# Designing a minibinder against Darcynin 1

The target is Darcynin 1, from Pseudomonadota, possibly a single domain of it. Every structure and binding outcome here comes from computer prediction, not experiment.

Target sequence: MTAAKPPVFTLFMLLRSQPAWLALSRAERGAYVAAEVSPILARWPQVGLRFYDAEAFSGRCTDLMVFETADLQAYAFLIDALRDTAFLGRPYFEVLEIIPALEDGYKACEAAA

Starting binder, 94 residues: SKAVEAMKKAIEDVFASMNSDYEYEVSVRELSPGLYVFKITIRDREDPDKVDVVYVFVREDDDGDLEALPGIYLDEDMEEIYKKIVERFKELVQ

This is the structural model for those sequences.
């Protein structure tokens, strides 16, 4: 029996928006996400997701998807499904890098003060 | 540990089978008791400016059984390497 509780991973996915995405109006982007992306996200509630616009700050990436989960299998299924869509599969975004991380444990000592 | 030795061997075996097409570096860290991550940094000899990273996770349960968890990789070429590593790891641990 596996008793150890897995840690919560935060996975930072760095994205670069592509011309096909930029050609869409804001209304079109919202409609696409609601129709094609949100239902996939809803299938995997074990994986939290936040989407961030980084264009004003980063010369490397335009956007970040930040996933939070203790269930790497659910993450893997979610990513496979997203890669089948125009969002991550193409042509809307290019995935530049995925950085897994754990919350800084040393900050826990400071919070207890 | 058994997890670290088996996975290091699996990684070595897979890269050896590719006729030195790649250079690689591995770092390993125990994230929590019985959970290990292997960060594999891979450089193509024909395009050394292209650097890829593959993360492979291994869990050792209370019974001492080893399991490869889903890994993290960017594209199909790295997914193929990841799959070979996991397949070889499974052969080594039974």
């Amino acid at each position: 029996m596996t008793a150890a509780k897995p840690p919560v991973f935060t996975l930072f996915m760095l994205l670069r928006s592509q011309p096909a995405w930029l050609a869409l109006s804001r209304a079109e982007r919202g409609a696409y996400v609601a129709a094609e992306v949100s239902p996939i996200l809803a299938r995997w509630p074990q994986v939290g997701l936040r989407f961030y616009d980084a264009e004003a700050f980063s010369g490397r990436c335009t956007d970040l998807m930040v996933f939070e989960t203790a269930d790497l299998q659910a993450y893997a299924f979610l990513i496979d499904a997203l890669r089948d869509t125009a969002f991550l599969g193409r042509p809307y975004f290019e995935v530049l890098e995925i950085i897994p991380a754990l919350e800084d444990g040393y900050k826990a000592c400071e919070a207890a003060a | 540990s058994k997890a670290v030795e088996a996975m290091k061997k699996a990684i070595e075996d897979v890269f050896a089978s590719m006729n030195s097409d790649y250079e690689y570096e591995v770092s390993v860290r125990e994230l929590s008791p019985g959970l290990y991550v292997f960060k594999i940094t891979i450089r193509d000899r024909e395009d050394p400016d292209k650097v890829d990273v593959v993360y492979v996770f291994v869990r050792e349960d209370d019974d001492g059984d080893l399991e490869a968890l889903p890994g993290i990789y960017l594209d199909e070429d790295m997914e193929e390497i990841y799959k070979k590593i996991v397949e070889r790891f499974k052969e080594l641990v039974q």

The binder's first three strands supply one group of contacts: Leu31 rests on target Phe9 and Leu102, Leu35 on Pro7, Tyr55 on Pro100, and Phe57 on Phe9 and Leu72.

A binder loop supplies the rest. Pro70 meets the target's helical Leu72 and Gln73, Ile72 touches Leu11, Ile98 and Pro100, and Leu74 lies along the target strand from Val95 to Ile98. Binder Tyr73 makes a backbone hydrogen bond to target Arg83.

Each mutant is built from, and compared with, the best design so far, called the template.

## Phe57 to Asn and Asp61 to Glu

Is this pair predicted to be positive, negative or null for affinity?

Result: Strongly negative, most likely. No reliable pose emerges. Asn is small and polar, a poor substitute for a ring lying against target Phe9 and Leu72. Asp61, on the same third strand, has no lasting contact, so the lost ring is the likelier cause, though the pair cannot prove it.

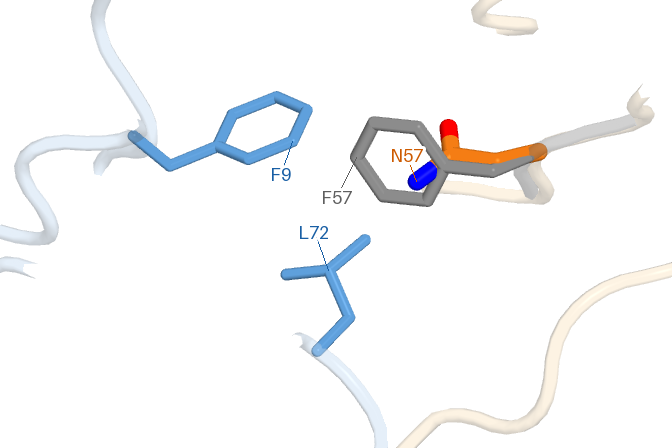
Phe57 to Asn, laid onto the template's pose near Phe9 and Leu72, with the old side chain gray, the new one orange and target residues blue. Only one of the repeated predictions is pictured each time, with dashes for its possible hydrogen bonds; only those that persist from model to model count as bonds in the text.

## Leu35 to Ala and Pro70 to Glu

How do these replacements look for predicted binding?

Result: Very poor; it deteriorates sharply. Ala35, on the second strand, no longer reaches target Pro7. Glu70 still meets target Leu72 and Gln73, but trades proline's loop-stiffening ring for a flexible, charged chain. Either could be responsible.

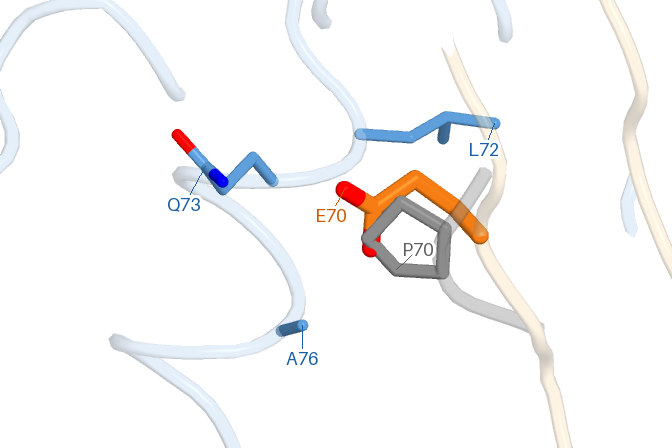
Pro70 to Glu, with target Leu72, Gln73 and Ala76.

## Phe57 to Trp

Is this replacement expected to be harmful or helpful?

Result: Very harmful, apparently. The binder's placement becomes uncertain. Trp is aromatic but bulkier than Phe. Taken with the Asn mutant, this suggests that the space by target Phe9 and Leu72 needs a nonpolar group of the right size.

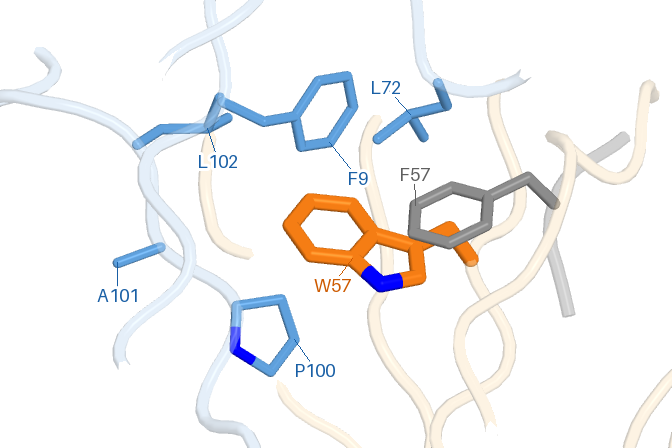
Phe57 to Trp, with target Phe9, Leu72, Pro100 and Leu102.

## Leu31 to Ile and Tyr73 to Phe

Is it true that this pair would leave predicted binding unaffected?

Result: No, it would rise. Ile31 keeps target Phe9 and Leu102, and Phe73 keeps the backbone bond to Arg83, which needs no side-chain hydroxyl. These unchanged contacts do not explain the gain. Ile's branched shape generally suits strands, but neither replacement can be credited alone. Both enter the template.

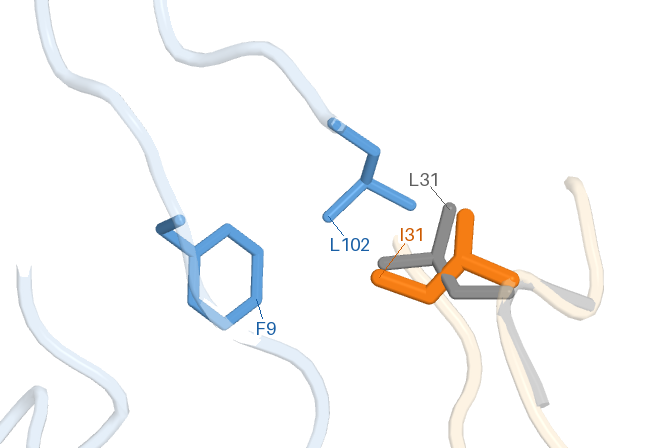
Leu31 to Ile, with target Phe9 and Leu102.

## Val28 to Ile

What's the verdict on this replacement?

Result: Neutral, with predicted binding about the same. Neither side chain keeps contact with the target from this spot on the first strand, so the extra carbon presumably has nothing to offer. Val28 stays.

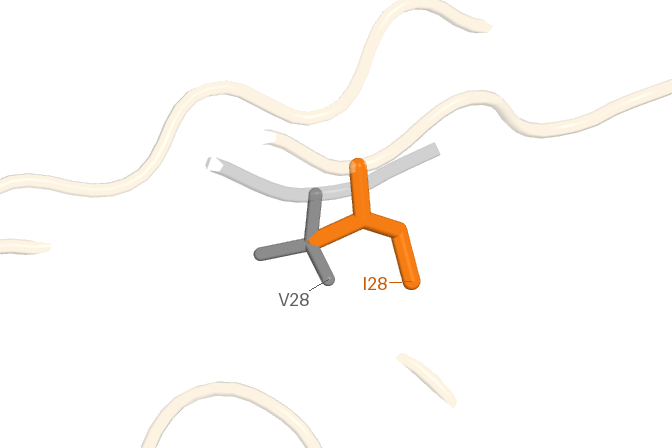
Val28 to Ile, with no target residue close enough to draw.

## Leu74 to Gly

How does this mutant compare with the template?

Result: It probably underperforms. Gly keeps the backbone hydrogen bond that Leu74 makes to target Arg83 in this template, but loses all packing along Val95 to Ile98. The bond alone seems insufficient, and glycine may also loosen the loop.

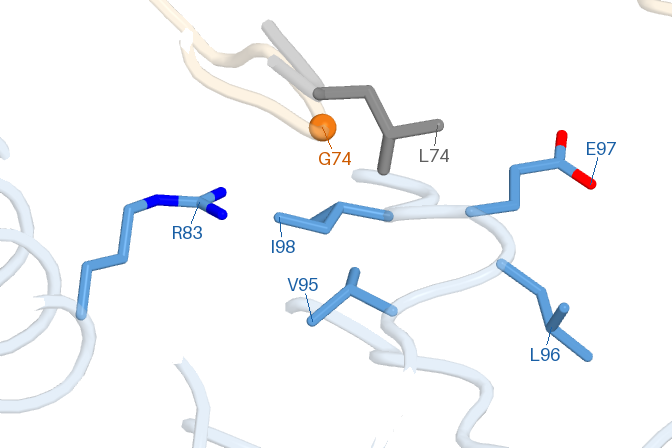
Leu74 to Gly, with target Arg83 and Val95 to Ile98.

## Ile72 to Met

Would you rate this positive, negative or null for predicted affinity?

Result: Most likely a large negative. The pose shifts, and Met72 lies against target Tyr75 instead of Leu11, Ile98 and Pro100. Both side chains are hydrophobic, so Ile's compact, branched shape may be what fits this patch.

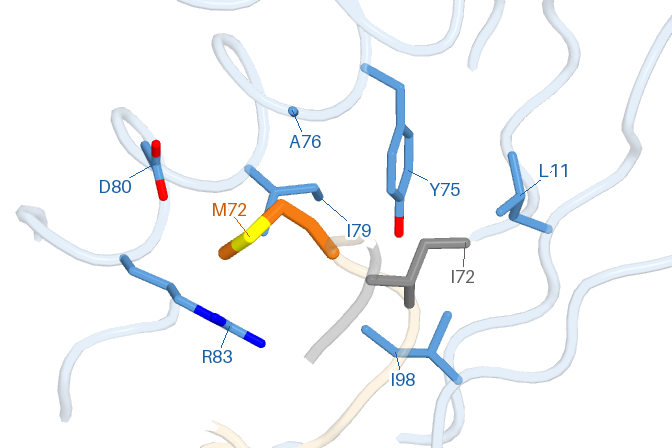
Ile72 to Met, with target residues including Leu11, Tyr75 and Ile98.

## Ile31 to Val and Asp62 to Asn

How does predicted binding look with this pair?

Result: Unremarkable, with little change. The shorter Val31 keeps target Leu102 but loses Phe9, and Asn62 gives up the loop's contact with target Met1. Meanwhile binder Leu35 reaches Phe9 and binder Leu69 meets target Leu72, which may compensate. The template stands.

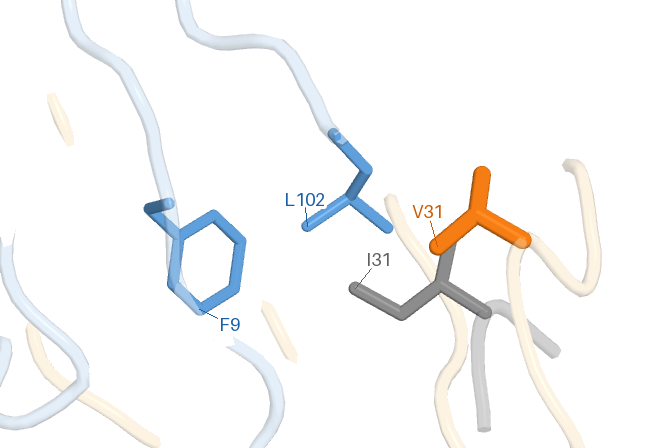
Ile31 to Val, with target Phe9 and Leu102.

## Asp62 to Asn

On its own, is this replacement predicted to harm or help?

Result: Neither, apparently. The contact with target Met1 disappears again, along with the negative charge. Chain ends are often mobile, which may explain why touching this one counts for little.

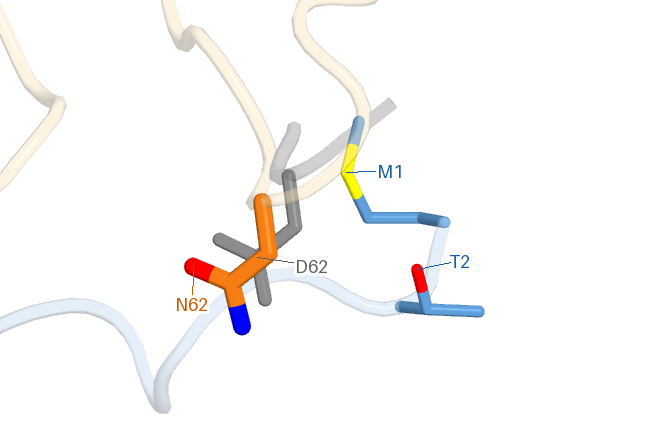
Asp62 to Asn, with target Met1 and Thr2.

## Pro33 to Ser

Would this replacement leave predicted binding unaffected?

Result: Yes, essentially. Neither Pro nor Ser holds a target contact from this loop between the first two strands, and the loop seems to manage without proline's rigidity.

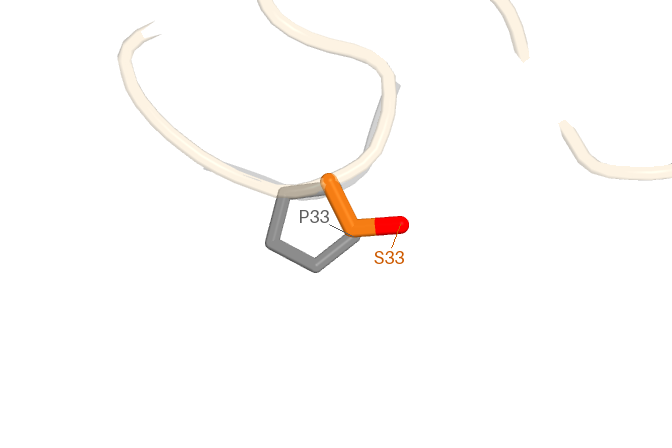
Pro33 to Ser, with no target residue near enough to show.

## Arg59 to Asp

What verdict does this replacement receive?

Result: Unfavourable, with weaker predicted binding. Neither residue has a lasting target contact from the third strand, yet the pose shifts: binder Pro70 loses target Leu72, and binder Leu74 loses Ile98. The effect looks indirect, perhaps through the reversed charge or Asp's poor fit to strands.

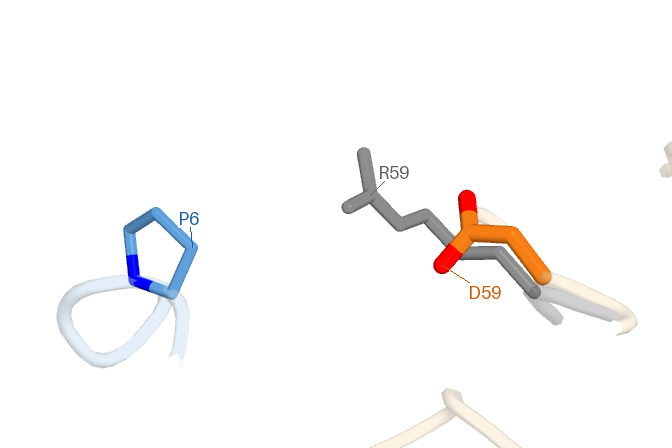
Arg59 to Asp, with target Pro6.

## Pro33 to Leu

How does this mutant measure up against the template?

Result: It probably matches it. Leu33 only grazes target Ala4, apparently burying too little surface to matter. As with Ser, the position is tolerant, and Pro33 stays.

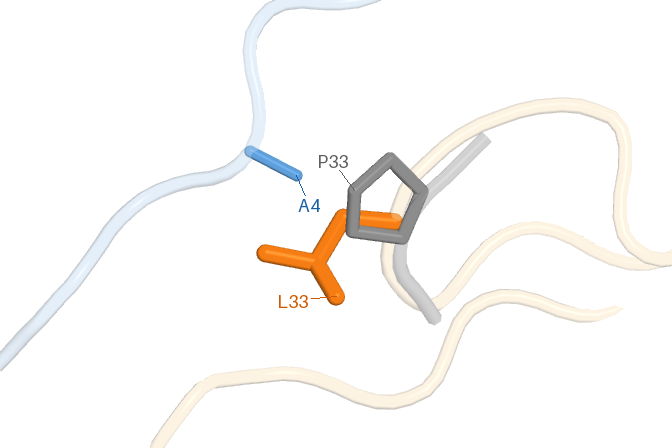
Pro33 to Leu, with target Ala4.

## Tyr55 to Leu

Is the expected effect on affinity positive, negative or null?

Result: Negative, most likely. Leu55 still touches target Pro100, but the binder's loop suffers: Pro70 loses target Leu72, Ile72 loses Leu11, and Phe73 loses its bond to Arg83. Aromatic rings pack well against proline, and this one may also brace the loop.

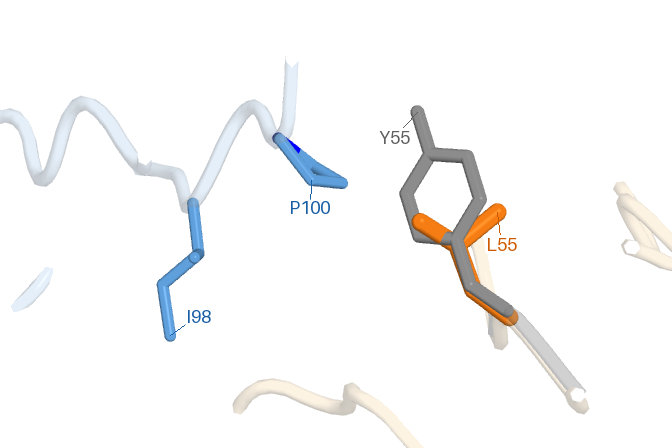
Tyr55 to Leu, with target Ile98 and Pro100.

## Leu74 to Asp

How does this replacement look for modelled binding?

Result: Poor; it deteriorates. Leu's packing along target Val95 to Ile98 and its backbone bond to Arg83 dwindle to glancing touches. Asp might pair with Arg83 in principle, but makes no salt bridge here. A charge probably suits this largely nonpolar strand badly, especially near target Glu97.

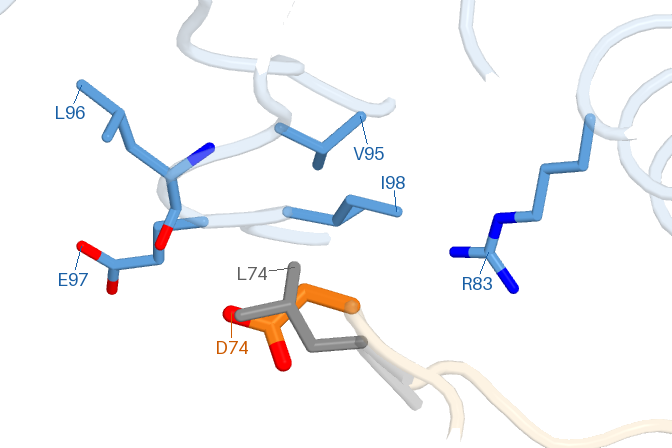
Leu74 to Asp, with target Arg83 and Val95 to Ile98.

## Leu74 to Val

Do you expect this replacement to be harmful or helpful?

Result: Helpful, according to the prediction. Val74 touches only target Val95 and Glu97 and drops its backbone bond to Arg83, while neighbouring Phe73 now packs against that arginine. With Gly and Asp both worse, the site appears to want a nonpolar side chain, and a compact one may let the loop settle better. Val74 joins the template.

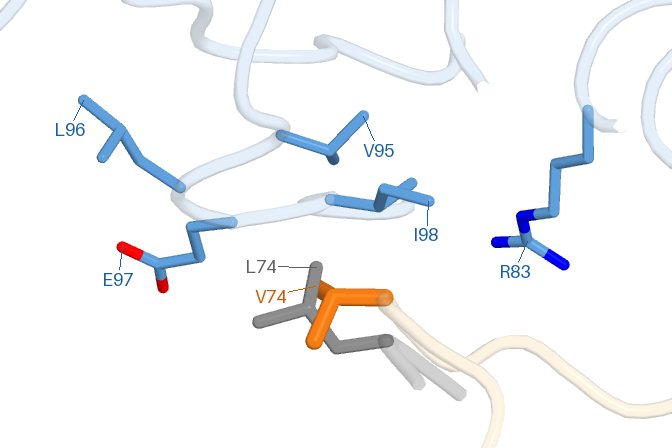
Leu74 to Val, with target Arg83 and Val95 to Ile98.

## Ser32 to Leu and Asp75 to Trp

Is it true that predicted binding would be unaffected by this pair?

Result: No, it would drop. On the first strand, Leu32 rests on target Pro7 and Leu102, where Ser only brushed Pro7. In the loop, Trp75 skims Arg83 as Asp did, plus Glu94 and Val95. Binder Val74 gains Ile98, but Ile31 loses target Phe9, Pro70 loses Ala76, and Phe73 stops packing on Arg83. Added bulk at one or both sites may displace more useful contacts.

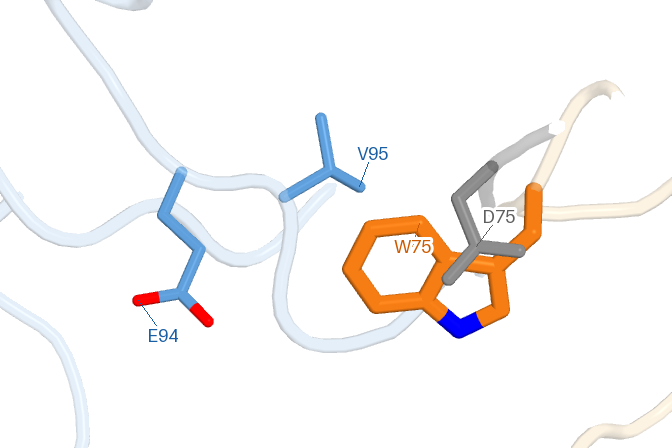
Asp75 to Trp, with target Glu94 and Val95.

## Ser27 to Phe and Val28 to Ile

What's the verdict on these two replacements?

Result: Neutral; predicted binding hardly moves. Both first-strand positions lack lasting target contact before and after, so the added hydrophobic surface presumably goes unused. Neither is kept.

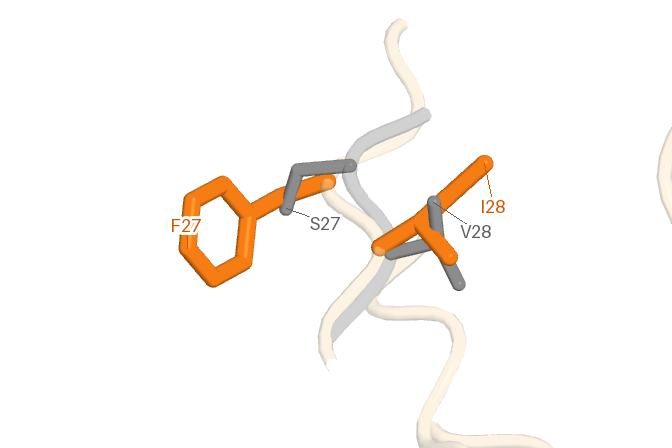
Ser27 to Phe and Val28 to Ile, with no target residue close enough to appear.

## Tyr55 to Arg

How does this mutant fare against the template?

Result: It probably falls far short. No dependable pose is found. Arg replaces the ring on target Pro100 with a flexible, charged chain. Leu cost less here, suggesting that this nonpolar spot prefers a ring and tolerates a positive charge badly.

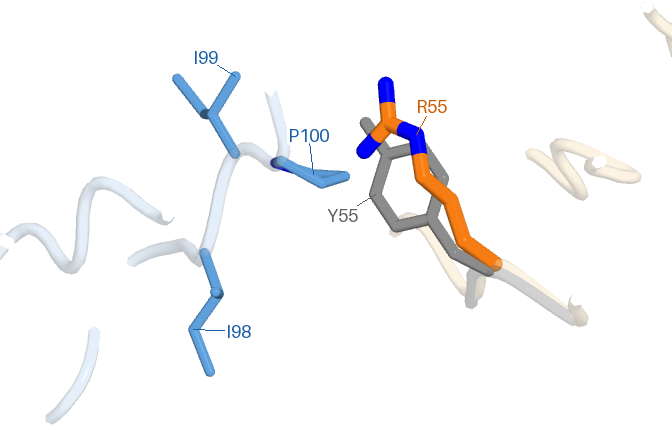
Tyr55 to Arg, laid onto the template's pose beside target Ile98, Ile99 and Pro100.

## Leu35 to Phe and Ile72 to Ser

Does this pair rate as positive, negative or null for predicted affinity?

Result: Heavily negative, most likely. The binder adopts a different pose. Phe35 leaves target Pro7 for Leu24 and Glu28, while Ser72 leaves Leu11, Ile98 and Pro100 for Ala86 and Arg90. Losing Ile's hydrophobic anchor would fit the Met result, though the larger Phe35 may contribute.

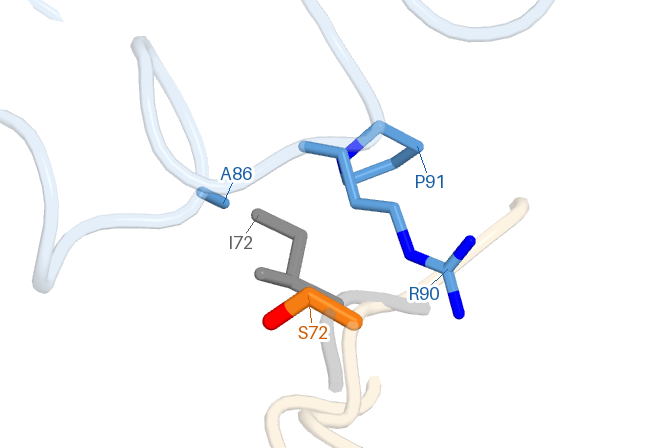
Ile72 to Ser, with the old binder laid onto the new pose near target Ala86, Arg90 and Pro91.

## The best design

The best design carries Leu31 to Ile, Tyr73 to Phe and Leu74 to Val. It is predicted to bind better than the start, with a confidently modelled interface.

Final sequence: SKAVEAMKKAIEDVFASMNSDYEYEVSVREISPGLYVFKITIRDREDPDKVDVVYVFVREDDDGDLEALPGIFVDEDMEEIYKKIVERFKELVQ

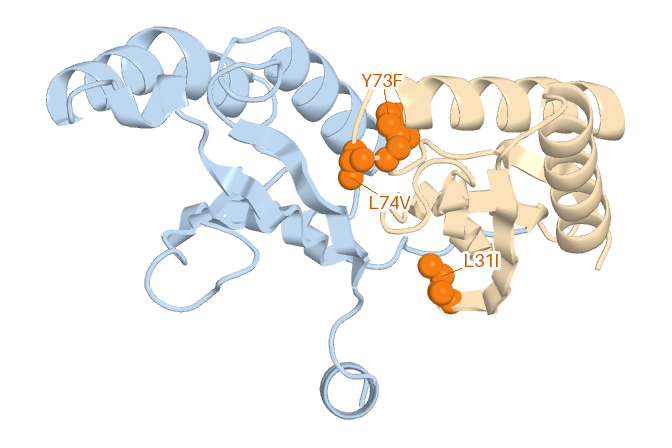
The whole final complex, with the target pale blue, the binder pale orange and side chains that differ from the start as orange spheres.

## What this target wants

The predictions favor closely fitted, nonpolar side chains. Binder Phe57 against target Phe9 and Leu72, Tyr55 on Pro100, and Ile72 against Leu11, Ile98 and Pro100 appear to carry the interface. Even hydrophobic substitutes fare worse at all three.

Around them, the predictions favor compact Val74 on target Val95 and Glu97, and Ile31 on Phe9 and Leu102 together with Phe73 at Arg83. Binder Leu35 and Pro70 are sensible to keep, though they change only in paired mutants. Positions 27, 28, 33 and 62 tolerate the replacements tried. Binder Glu79 sits near the like-charged target Asp80, an untested possible weakness.

The predictions argue against Arg at binder position 55, Gly or Asp at 74, Asp at 59 despite its lack of contact, and adding bulk at 32 and 75 together. They reward fit over simply touching more of the target.